Side-chain replacements in a minibinder against a RelE/ParE family toxin

The target was a type II toxin-antitoxin system RelE/ParE family toxin from Actinomycetota, or possibly one domain of it: MTEAPWVLVVAGPARRAIDRLPERIALAVLDYLVGPLLENPQRVGTPLRGDLVGLHSSRVGAYGIVYEIDNRSRTIRVLYIDHRADIYRPR

The starting design was a 63-residue minibinder: ERSRAEREFERRARELGYDFEALLASVARQRRLLRRRGRRFRVFPAPPADDDPDPSLVIVPVQ

The two are predicted to dock like this:
Amino acid sequence: MTEAPWVLVVAGPARRAIDRLPERIALAVLDYLVGPLLENPQRVGTPLRGDLVGLHSSRVGAYGIVYEIDNRSRTIRVLYIDHRADIYRPR
Amino acid sequence: ERSRAEREFERRARELGYDFEALLASVARQRRLLRRRGRRFRVFPAPPADDDPDPSLVIVPVQ
């Protein structure tokens, strides 16, 4: 049985974040999104916990990518992309 | 060239007042970058989600 392909949806905030990235970084991010993530979203990344339960994260270089996976519609919705330093404080 | 879905989205964008030119530029940029990857994808805008005023982009593999 052939599974239907996943569909990638880049939400507005994530879209704008990619638009602001230098071309080389944007390419690396897009390459991850349409490659490993889109091919098998359940095999990559890490489920988030606490207040962010239900979401997942991956990392591309210094950037974190937060997304949700909808198995019913086979849709991956990329919600947020941000520089790792901006997300974390020391410690 | 443009699909029925893209034409419908363009109509709705004008009705809702989105910056259609900026959105088209974003689509064109992501299509260009994905072509450098060597795989074929369709990239088109979709209506914004409930809380998000900015349109989303949908990326679907062609083959």

The site on the target comprised a strand from Val7 to Val10, a helical stretch bearing Arg15, Arg16 and Asp19, and a further helical surface where Leu27, Leu30 and Val34 lay among the acidic Glu23 and Asp31. Every structure and binding outcome described here was computed rather than measured.

The starting design, which had no reliable bound pose, served as the current lead. The first mutant combined R36Y in the binder's second helix with R39N in the following loop, and predicted affinity decreased. It had no reliable pose either, so contacts could not explain the result.

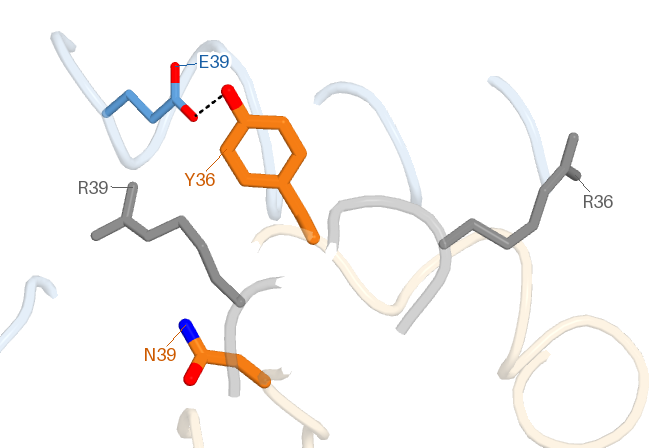
R36Y and R39N near target Glu39, with the old binder laid onto the new pose, old side chains in gray, new ones in orange and target residues in blue. Here and below, any dashes link polar atoms that lie close in one sampled model; the text follows the consensus of the predictions, so the two can differ.

Pairing R37G in the second helix with V58D in the second strand was predicted to be damaging. Again there was no dependable interface to inspect, although glycine generally weakens helices and aspartate is poorly suited to strands.

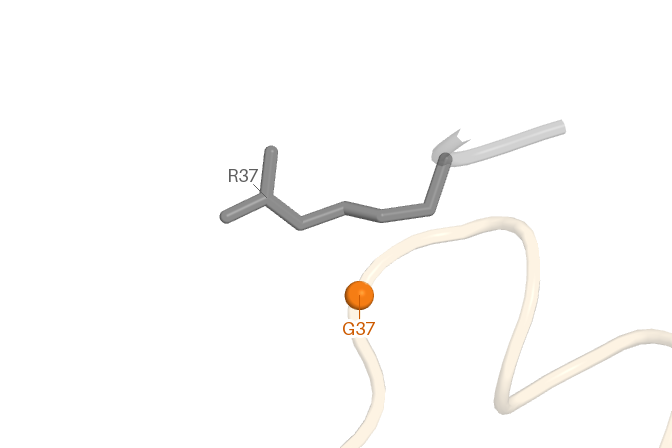
R37G, with the old binder laid onto the new pose and no target residue close enough to draw.

The replacement L57Y, in the second strand, had a positive predicted effect. The binder now took up a defined pose, in which its Tyr57 made a backbone-to-backbone hydrogen bond with target Val10 and rested against target Val10 and Arg15. Leucine has the same backbone groups, so the broad ring probably helped by holding the two strands together. This mutant became the current lead.

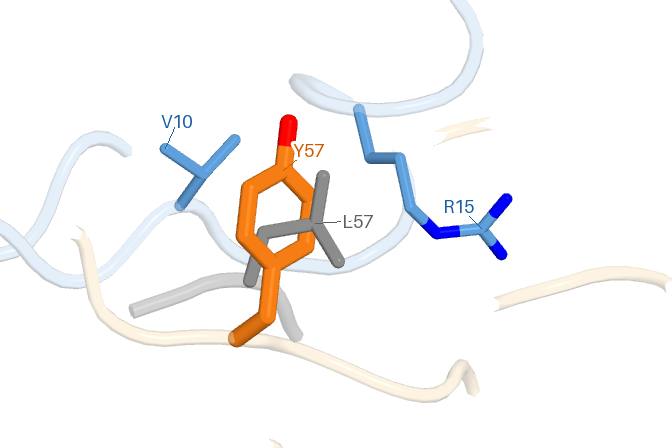
L57Y beside target Val10 and Arg15.

With F41R, in the first strand, predicted affinity was far lower. Binder Phe41 had lain against target Val34, whereas the mutant could not be placed with confidence. A charged group was presumably a poor partner for this nonpolar spot.

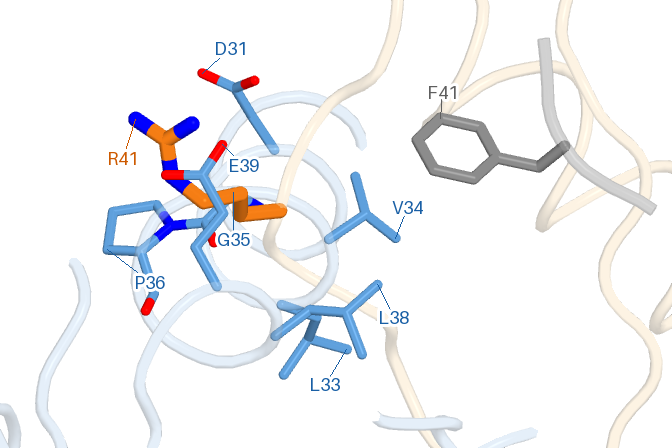
F41R laid onto the earlier pose, near target Asp31, Val34, Leu38 and Glu39.

S26E and Q30L, both in the second helix, together increased predicted affinity. Binder Ser26 and Gln30 had each hydrogen-bonded to target Asp19. In their place, Glu26 formed a salt bridge and a backbone hydrogen bond with target Arg15, while binder Leu30 kept a contact with target Leu30. Binder Leu33 also reached target Leu27, and binder Asp52 paired with target Arg16, though some other contacts were lost. Either charge pairing or a better hydrophobic match may have helped, and both replacements were carried forward.

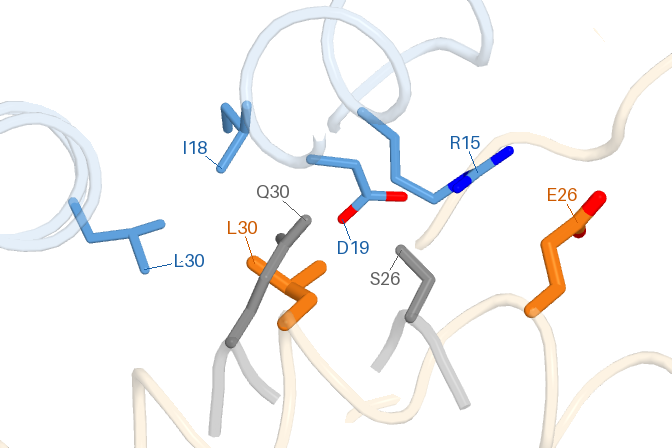
S26E and Q30L with target Arg15, Ile18, Asp19 and Leu30.

S56E, in the second strand, was predicted to be severely damaging. Binder Ser56 had only grazed target Val9, Val10, Ala11 and Arg77, yet glutamate left the pose uncertain. Even with an arginine nearby, there may have been too little room for a longer, charged side chain.

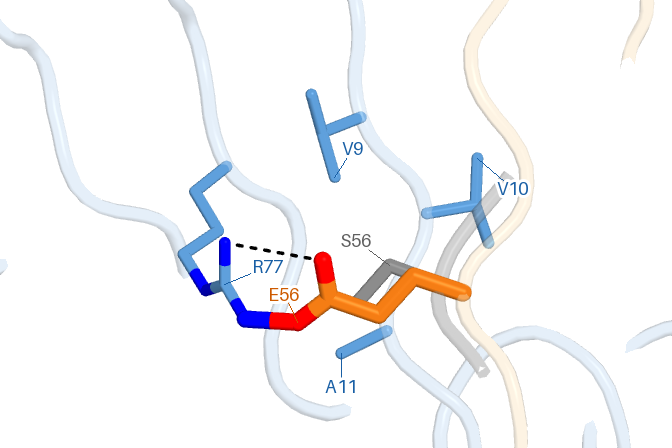
S56E with target Val9, Val10, Ala11 and Arg77.

A mutant with F41L and Y57F, one in each strand, was less likely to bind, by the model. Both positions kept their contacts, but binder Asp54 lost its salt bridge to target Arg15, and binder Arg29 its packing against target Asp19. The local contacts did not explain the decline, and neither replacement could be singled out.

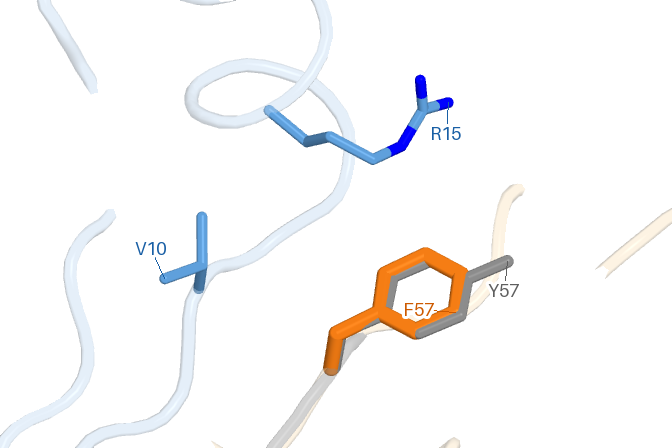
Y57F beside target Val10 and Arg15.

The predicted effect of L34M in the second helix with D52N in the loop between the strands was strongly negative. Binder Leu34 had touched target Leu30, while methionine found no lasting partner. Binder Asn52 stayed against target Pro13 but, being neutral, gave up the salt bridge to target Arg16, and the bridge from binder Asp54 to target Arg15 also disappeared. Lost packing, lost charge pairing or both could have been responsible.

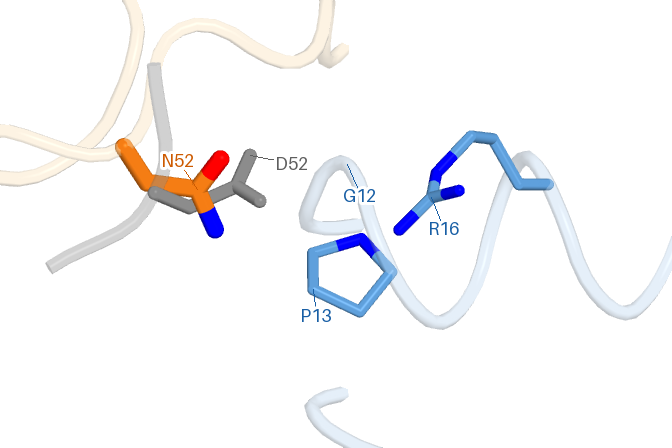
D52N with target Gly12, Pro13 and Arg16.

F41I, in the first strand, was predicted to be tolerated, with little change either way. Isoleucine did not maintain the contact with target Val34, while gains and losses elsewhere may have balanced out. Set beside the arginine result, this suggested that nonpolar character mattered more here than the ring itself. The current lead kept Phe41.

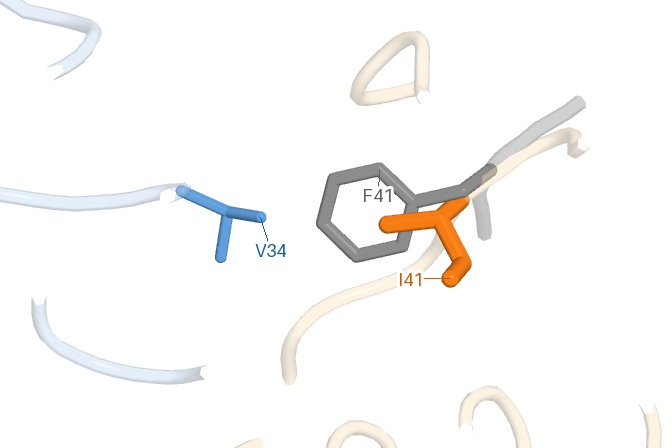
F41I near target Val34.

Predicted affinity decreased with R29G in the second helix. Binder Arg29 had hydrogen-bonded to the backbone of target Ile18, Asp19 and Leu21, where a helix gives way to a loop. Arginine suits the exposed carbonyls at such a helix end. Glycine made no stable contact and may also have loosened the binder's own helix.

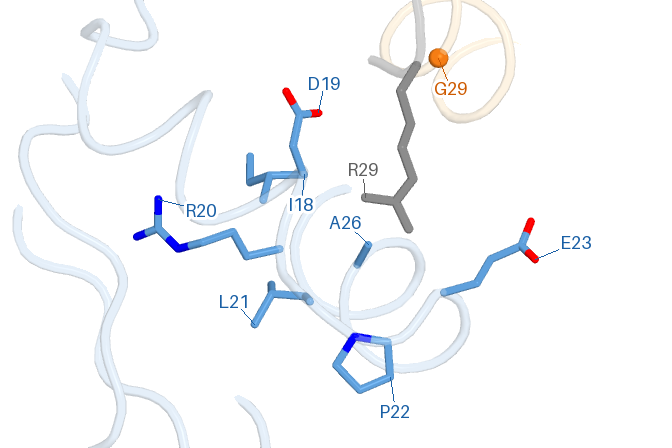
R29G facing target Ile18 through Glu23 and Ala26.

L33E in the second helix and Y57P in the second strand made the design far less likely to bind, by the model. Binder Leu33 had nestled against target Glu23, Leu27 and Leu30, and binder Tyr57 had paired with target Val10, but no reliable pose remained. Either replacement could have done this: glutamate brings negative charge to a greasy patch beside an acid, and proline lacks the amide hydrogen used in strand pairing.

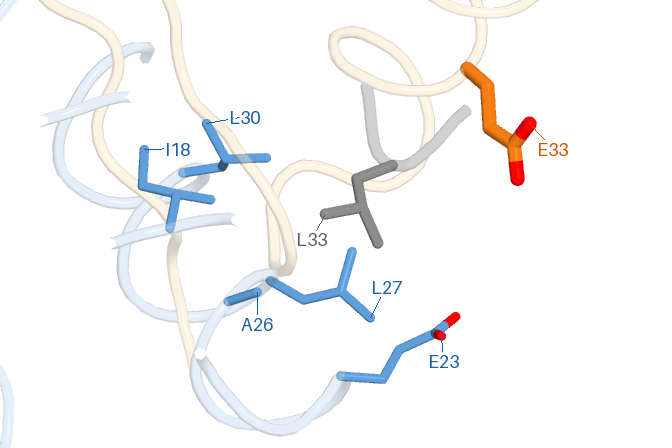
L33E laid onto the earlier pose, with target Ile18, Glu23, Ala26, Leu27 and Leu30.

R37L, in the second helix, was predicted to be advantageous. Binder Arg37 had contacted target Leu27 and formed a salt bridge with target Asp31, whereas leucine sat against target Leu30 and Asp31. Extending the hydrophobic face of the helix was apparently worth more than that charge pair. Leu37 joined the current lead.

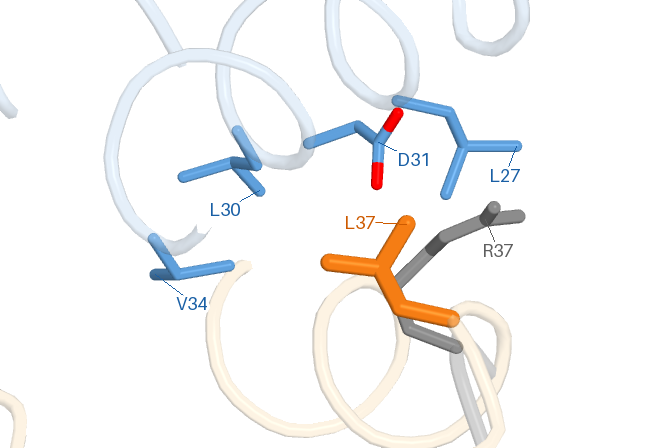
R37L with target Leu27, Leu30, Asp31 and Val34.

Combining D54T in the loop with I59Y in the second strand sharply decreased predicted affinity. Binder Thr54 touched target Gly12 but offered target Arg16 only a hydrogen bond in place of a salt bridge. Binder Tyr59 kept the backbone pairing with target Leu8 and reached target Val10, while binder Pro61 lost contact with target Leu38. The missing charge or the extra bulk may have outweighed the added packing.

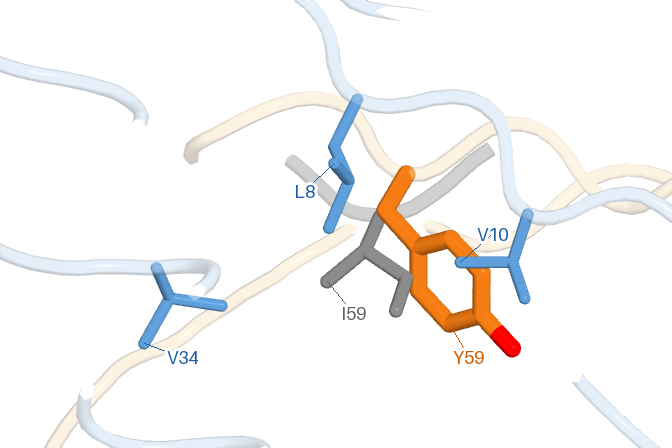
I59Y with target Leu8, Val10 and Val34.

For the mutant carrying E26Q and R36H in the second helix, predicted affinity was higher. Binder Gln26 still leaned on target Arg15, and binder His36 on target Leu27, but their predecessors' salt bridges to target Arg15 and Glu23 were gone. The contacts offered no clear reason for the gain. Both replacements entered the current lead.

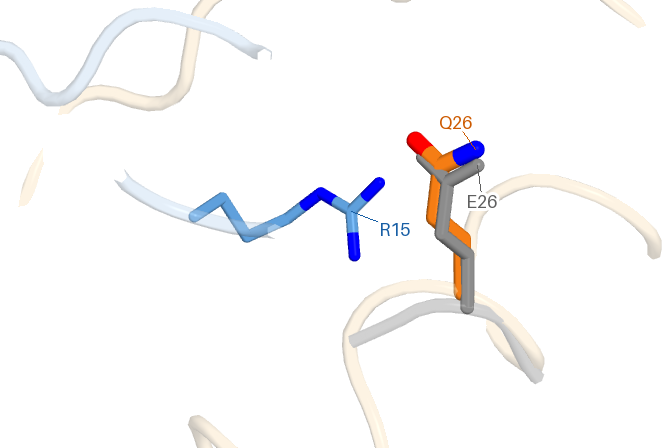
E26Q beside target Arg15.

A49T in the loop and I59F in the second strand had a negative predicted effect. Binder Ala49 had just brushed target Ala11, and threonine made no consistent contact. Binder Phe59 held on to target Leu8 and added target Val10 and Leu30, but binder Arg29 lost its hydrogen bonds to target Ile18 and Asp19. The larger ring might have shifted the helix, although it was not tested alone.

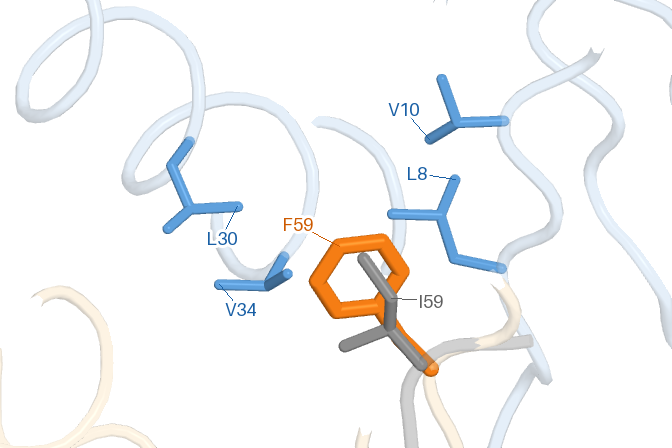
I59F with target Leu8, Val10, Leu30 and Val34.

L34F, in the second helix, lowered predicted affinity. The ring retained the contact with target Leu30 and extended to target Val34, while binder Leu33 lost touch with target Glu23. Its bulk possibly disturbed the fit of neighboring residues, and the current lead kept Leu34.

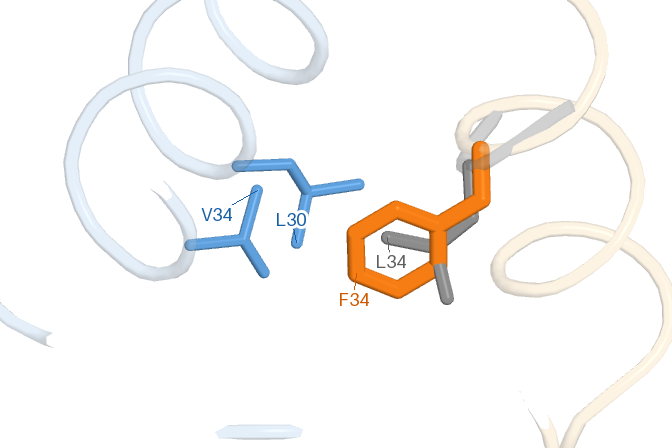
L34F with target Leu30 and Val34.

The best design overall carried S26Q, Q30L, R36H, R37L and L57Y, with a confidently modelled interface and far higher predicted affinity than the start. Its sequence was: ERSRAEREFERRARELGYDFEALLAQVARLRRLLRHLGRRFRVFPAPPADDDPDPSYVIVPVQ

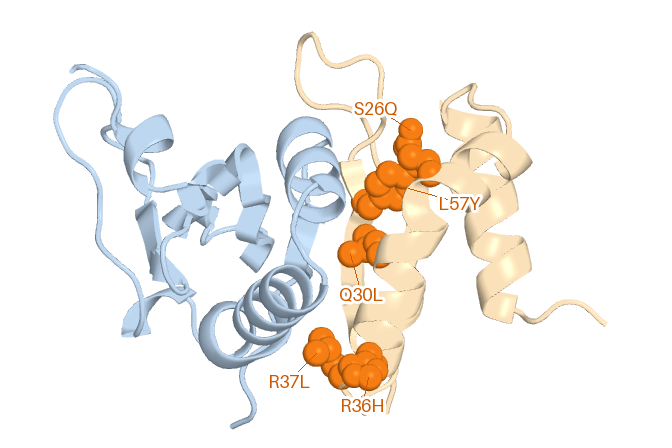
The final complex, with the target in pale blue, the binder in pale orange and side chains that differ from the start as orange spheres.

Against this target, the predictions favored a helix with an aliphatic face: binder leucines 30, 33, 34 and 37 gathered around target Leu30, with a nonpolar residue at binder position 41 near target Val34. They also favored strand pairing, through binder Tyr57 and Ile59 with target Val10 and Leu8. The preferred polar anchors were binder Arg29, bonded to the target backbone around Asp19, and probably binder Asp52 and Asp54, facing target Arg15 and Arg16. Salt bridges from binder positions 26, 36 and 37 were dispensable, with glutamine, histidine and leucine there in the best design.

The predictions disfavored arginine at binder position 41, glutamate at 56, glycine at 29 and phenylalanine at 34. On the weaker evidence of paired replacements, they also argued against glutamate at 33, proline at 57, aromatic rings at 59 and neutralizing Asp52 or Asp54.